# Shaping a minibinder against spore coat protein Z

Target, spore coat protein Z from Bacillaceae: MAEITTGPFRAPANILGAPGVAPNFLIIVLKNPTNETQEVRVEVHECPGPNAPVIPPGARCATSAETVETLICNEIVLINSDRCRDVFVTVTAGNIYRVTISGDIDLKAEKVEVSVVGTDAQFRFHDPSMFFRHEDFIKVDDDDDDDDD

Starting binder, 77 residues: GHHRHHLHRRRIYIVLGDVDYDALSEFVQLIKKLISNDDDDDDDVVDIYIEYKLNGREYTTVYRYDRNTKEWSSWFI

Folding the sequences together gives this model.
Amino acid sequence: MAEITTGPFRAPANILGAPGVAPNFLIIVLKNPTNETQEVRVEVHECPGPNAPVIPPGARCATSAETVETLICNEIVLINSDRCRDVFVTVTAGNIYRVTISGDIDLKAEKVEVSVVGTDAQFRFHDPSMFFRHEDFIKVDDDDDDDDD
Amino acid sequence: GHHRHHLHRRRIYIVLGDVDYDALSEFVQLIKKLISNDDDDDDDVVDIYIEYKLNGREYTTVYRYDRNTKEWSSWFI
Repeated sequence: MAEITTGPFRAPANILGAPGVAPNFLIIVLKNPTNETQEVRVEVHECPGPNAPVIPPGARCATSAETVETLICNEIVLINSDRCRDVFVTVTAGNIYRVTISGDIDLKAEKVEVSVVGTDAQFRFHDPSMFFRHEDFIKVDDDDDDDDD
Repeated sequence: GHHRHHLHRRRIYIVLGDVDYDALSEFVQLIKKLISNDDDDDDDVVDIYIEYKLNGREYTTVYRYDRNTKEWSSWFI
């Protein structure tokens, strides 16, 4: 059992190439290609968009004020053999999101398979800033994970 | 001339390499305008494949124009 995440990403103000069309949904797409029932937990965290900092003349960076992360989705998903399920999450353009999935899932995609797409309210357009293939996830590690050695 | 079928799809392939988000967005908007304004034959659908690299990651986005509904859509491959 593992925990994998997209890391943080921002919902853009407009979908690429579609001015005036905001992203409204994040869709976590799950498929169980195995012959066993599998279970995952899907968590989505949100940070409000930061205040843009003033970058001083001659500098190339500055740090914004900090914001508070909120858990906006916490779904336990059972997926039977050879079935698909989606988790739909409403998003606000400009905010920061992080998708974390745990349970019968890992980076090798040996059990549940995943992708993430961001879309407008009418599901017409996808944006690369909100698109994650299974291979785009990273493993959540901690410093106390030495049971395999 | 085009070969008439139940659905005729025109495919256009564009390879851009490294781009920034805003430049790519402006390019896509220009392409959309050119394709939607150039409705001069019996295509039913135009699919535009754009390969690009954005923030170190490679993408191929398909932009579809349905000439009958006059609607655009997009997805990744």

The site comprised a target loop around L16 and G17 and a largely extended stretch from R124 to D136. The binder's helix met the loop, while its strands lay against the stretch. All structures and outcomes here came from computer prediction, not experiment.

## Step 1

Changing V to I at position 28 and S to A at position 73 was predicted to destabilize the complex. On the helix, I28 packed against target L16 and G17 as valine had, and strand position 73 still only grazed target R124 and F125. The contacts left the loss unexplained.

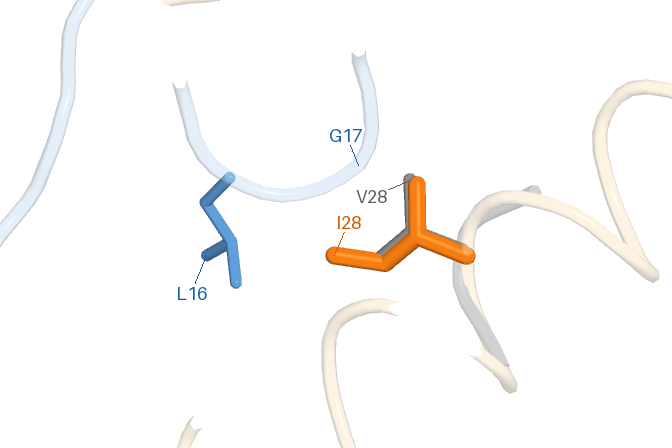
V to I at position 28 beside target L16 and G17, with the old side chain gray, the new one orange and target residues blue. The close-ups each come from a single predicted structure, whose polar contacts are dashed; some don't hold up in repeat predictions, and the text doesn't count them.

## Step 2

With Y to F at position 52 and F to S at position 76, the design came out behind. F52 settled against target P128, but binder L54 lost that contact. Serine at strand position 76 kept only target F131, giving up H126, D127 and P128. Reduced nonpolar packing may have outweighed new backbone hydrogen bonds nearby.

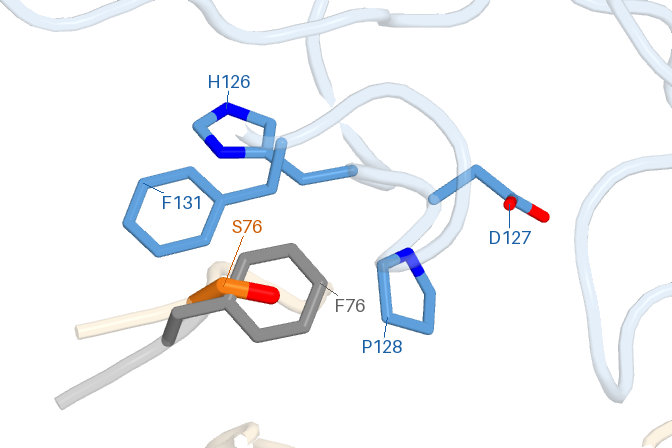
F to S at position 76, with target H126, D127, P128 and F131.

## Step 3

Together, Y to V at position 21 and Y to F at position 59 were predicted to diminish binding. From the helix, Y21 had hydrogen-bonded to target D127 and the backbone of N14 and L16; valine merely brushed L16. F59 preserved the packing on target P128 and F131, making position 21 the likelier cause.

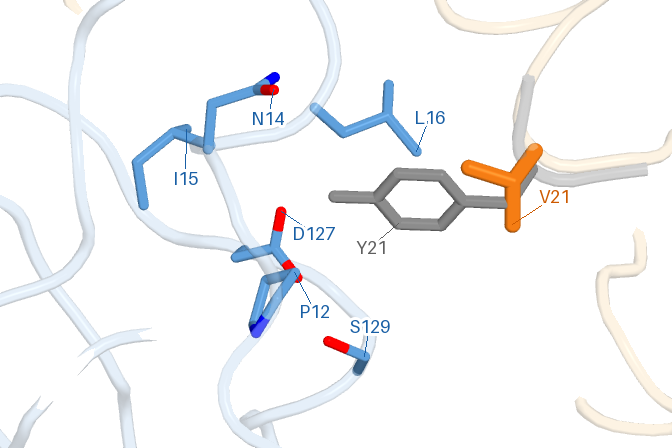
Y to V at position 21, with target N14, L16 and D127.

## Step 4

The pair R to Y at position 57 and S to T at position 73 came out far behind, with no reliable bound arrangement. Strand residue R57 had formed a salt bridge with target D136, which neutral tyrosine could not reproduce, though threonine may also have contributed.

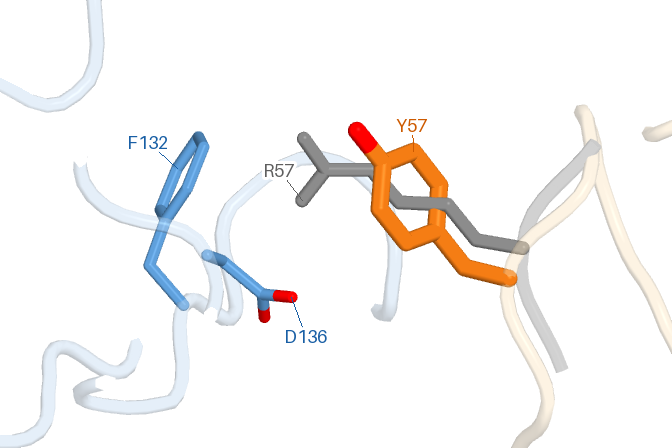
R to Y at position 57, near target F132 and D136.

## Step 5

Changing R to V at position 9 and K to M at position 32 was predicted to stabilize the complex, and both entered the working design. Strand position 9 had no lasting target contact either way. On the helix, methionine traded lysine's hydrogen bond to the target G17 backbone for glancing contact with G17 and F125. These contacts did not account for the gain.

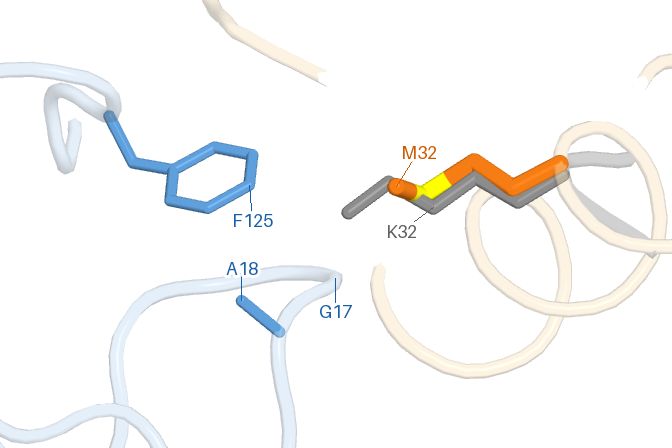
K to M at position 32, near target G17, A18 and F125.

## Step 6

On its own, S to V at position 25 was predicted to destabilize the complex severely, leaving the binder's placement uncertain. This helix serine had hydrogen-bonded to the backbone of target G17. Valine lacks the hydroxyl, and its branch may have crowded the loop.

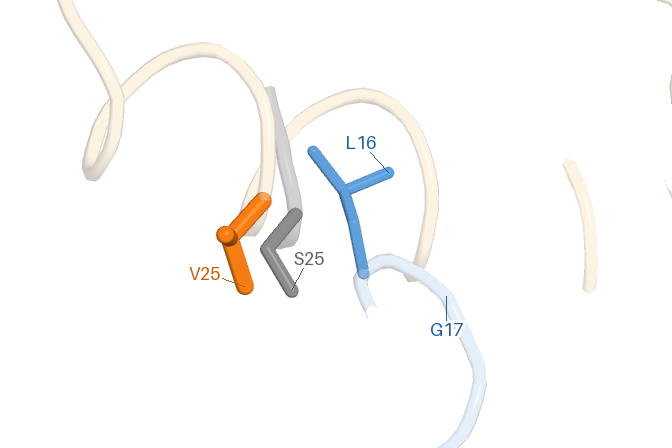
S to V at position 25, beside target L16 and G17.

## Step 7

F to Y at position 76 came out behind in the prediction. Tyrosine retained phenylalanine's packing partners and added hydrogen bonds to the backbone of target H126 and D127. Perhaps these did not repay the cost of removing water from a hydroxyl.

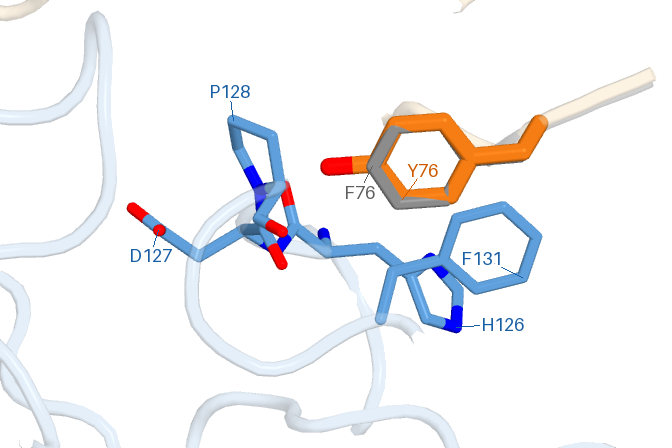
F to Y at position 76, with target H126, D127, P128 and F131.

## Step 8

Combining S to Q at position 73 with F to W at position 76 sharply diminished predicted binding. No dependable bound model emerged. S73 had rested against target R124, and F76 against H126 through P128 and F131. Either larger replacement could have crowded this strand's fit.

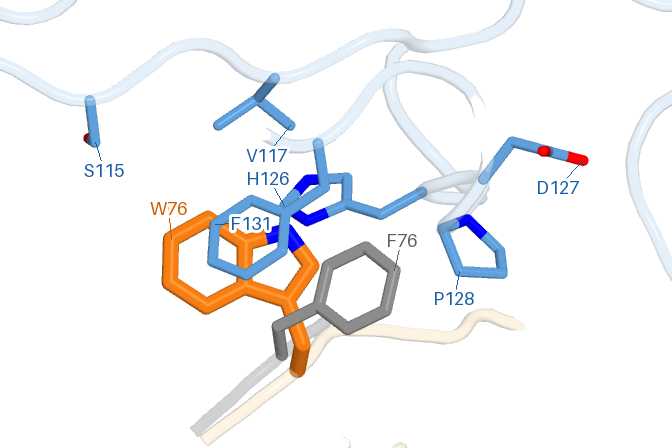
F to W at position 76, with target residues including H126, P128 and F131.

## Step 9

L to Y at position 24, with Y to N at position 52, put the design far behind, without a convincing placement. Helix residue L24 had packed on target L16, while Y52 had skimmed P128. A bulkier helix residue or the loss of a strand aromatic might have disturbed the interface or the binder's own fold.

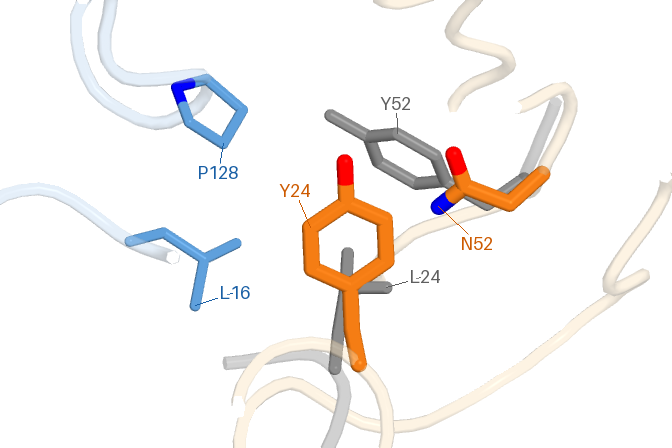
L to Y at position 24 and Y to N at position 52, with target L16 and P128.

## Step 10

Changing S to L at position 25 and E to Y at position 71 was predicted to destabilize the complex greatly, and the bound geometry became uncertain. Leucine could not supply serine's hydrogen bond to target G17, echoing step 6. Strand position 71 also lost the charge behind its salt bridge with target R124.

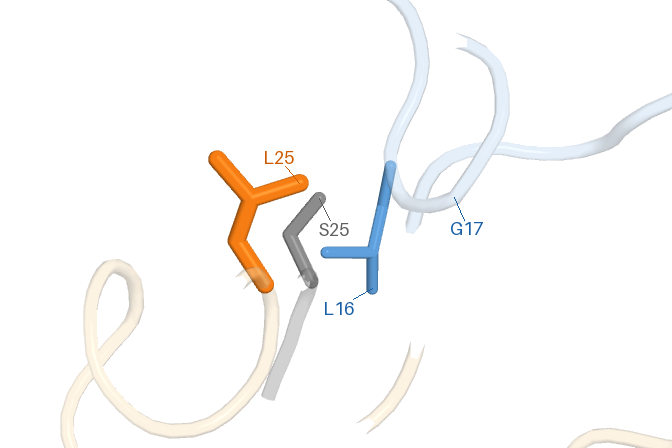
S to L at position 25, beside target L16 and G17.

## Step 11

F to I at position 76 was predicted to boost binding and joined the working design. Isoleucine stopped packing on target D127 but kept H126, P128 and F131. The backbones of binder I76 and S74 gained hydrogen bonds to H126, and binder W75 packed against it. A compact nonpolar side chain suited to strands apparently let the two chains pair more closely.

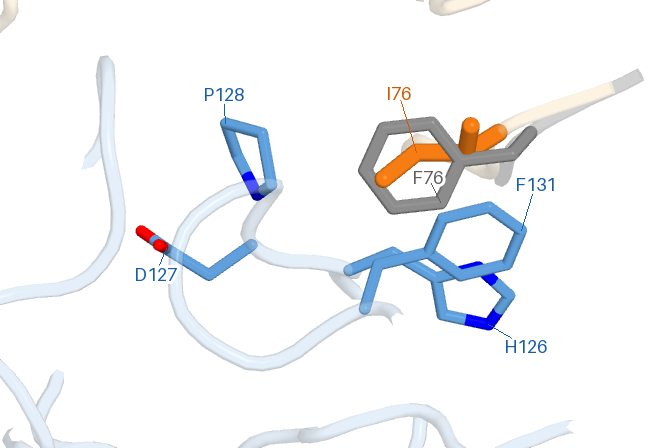
F to I at position 76, with target H126, D127, P128 and F131.

## Step 12

With Y to V at position 59 and S to E at position 74, predicted binding diminished steeply. Valine lost tyrosine's packing on target P128 and F131 and its hydrogen bond to the P128 backbone. Glutamate kept the backbone pairing with target R124 but lost serine's bonds to H126. Either loss could have mattered.

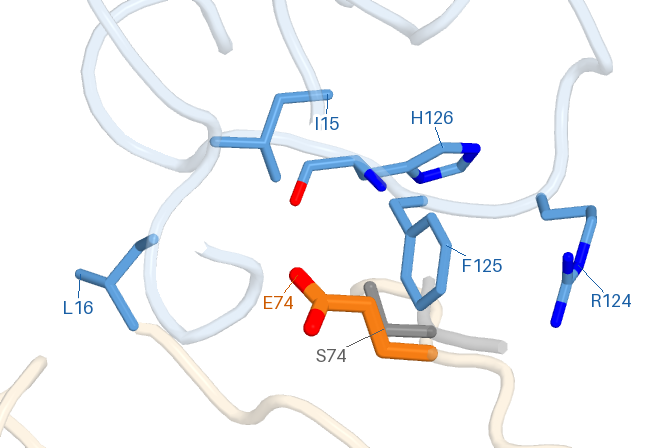
S to E at position 74, with target residues including R124, F125 and H126.

## Step 13

The single change L to Q at position 54 came out far behind. This strand leucine had packed on target P128, which glutamine scarcely reached. A polar amide probably made a poor partner for the nonpolar proline ring.

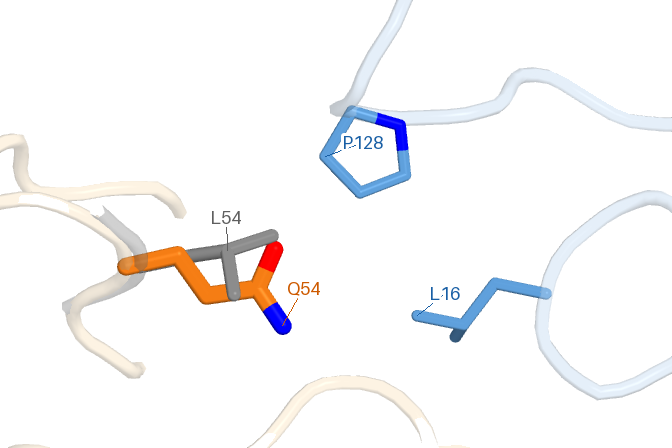
L to Q at position 54, with target L16 and P128.

## Step 14

Y to F at position 59 and T to H at position 61 were together predicted to stabilize the complex, and both were carried forward. F59 gave up the hydrogen bond to target P128 but still packed on P128 and F131. On the same strand, H61 bonded to the target H126 backbone, where threonine had made no lasting contact. Binder R57 and Y63 also gained bonds to the backbone of target F131 and L16, respectively. This wider network plausibly helped, though neither change was tested alone.

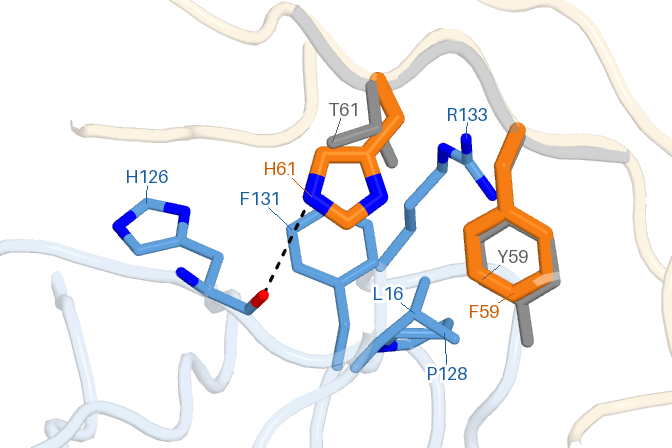
Y to F at position 59 and T to H at position 61, with target residues including H126, P128 and F131.

## Step 15

E to I at position 71 left predicted binding essentially level, so the working design kept glutamate. By now E71 had no persistent target contact. Isoleucine packed on target R124, while binder S74 lost its packing on F125, possibly an even trade.

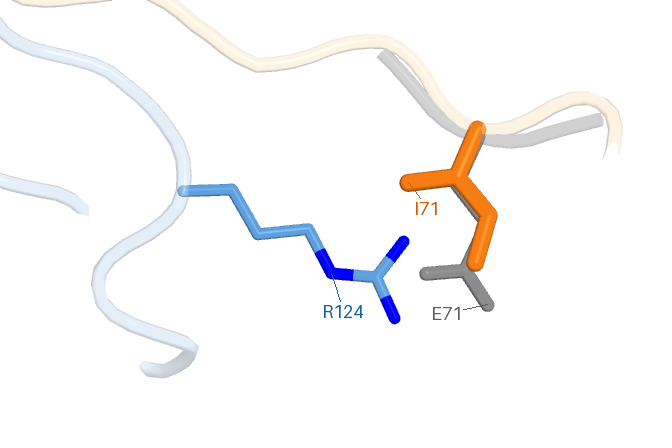
E to I at position 71, beside target R124.

## Step 16

Changing S to T at position 25 and S to M at position 74 was predicted to destabilize the complex substantially. Despite its hydroxyl, threonine lost the bond to target G17. Methionine maintained the backbone pairing but lacked serine's side-chain bond to target H126. Binder Q29, Y63 and W72 also lost contacts, suggesting that extra bulk had shifted the fit.

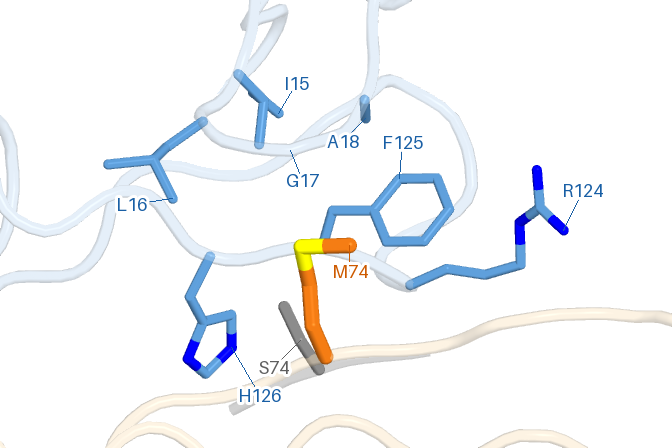
S to M at position 74, with target residues including L16, G17, F125 and H126.

## The final design

The best design came from step 14 and was far ahead of the start, with a confidently predicted interface. It carried V9, M32, F59, H61 and I76.

Final binder: GHHRHHLHVRRIYIVLGDVDYDALSEFVQLIMKLISNDDDDDDDVVDIYIEYKLNGREFTHVYRYDRNTKEWSSWII

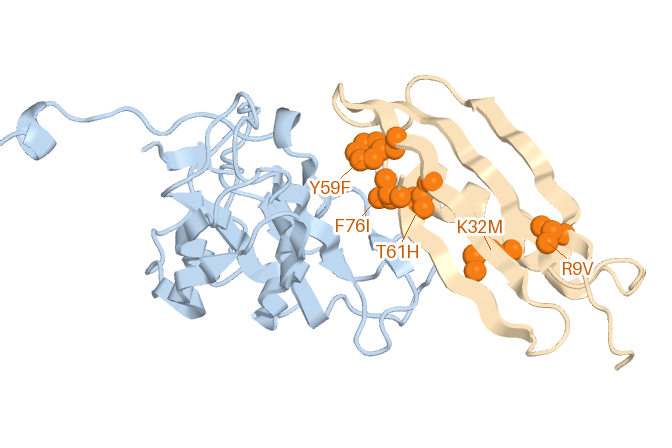
The final complex, with the target pale blue, the binder pale orange and side chains differing from the start as orange spheres.

## What this target wants

At the target's L16–G17 loop, the predictions favored a small hydrogen-bonding serine at binder position 25; every larger replacement fared much worse. Y21's polar contacts and L24's packing also appeared useful, although both were changed only in pairs.

Around target P128 and F131, they favored nonpolar packing from binder L54, an aromatic at 59 and a compact isoleucine at 76. Along target R124–H126, they favored backbone pairing, with S74 and H61 adding side-chain hydrogen bonds. A positive charge at binder position 57 appeared to suit target D136.

The predictions argued against bulk at binder positions 25 and 74, a polar residue at 54, and tyrosine or tryptophan at 76, with the evidence for 74 and for tryptophan resting on paired changes. Added hydrogen bonds alone did not ensure better predicted binding.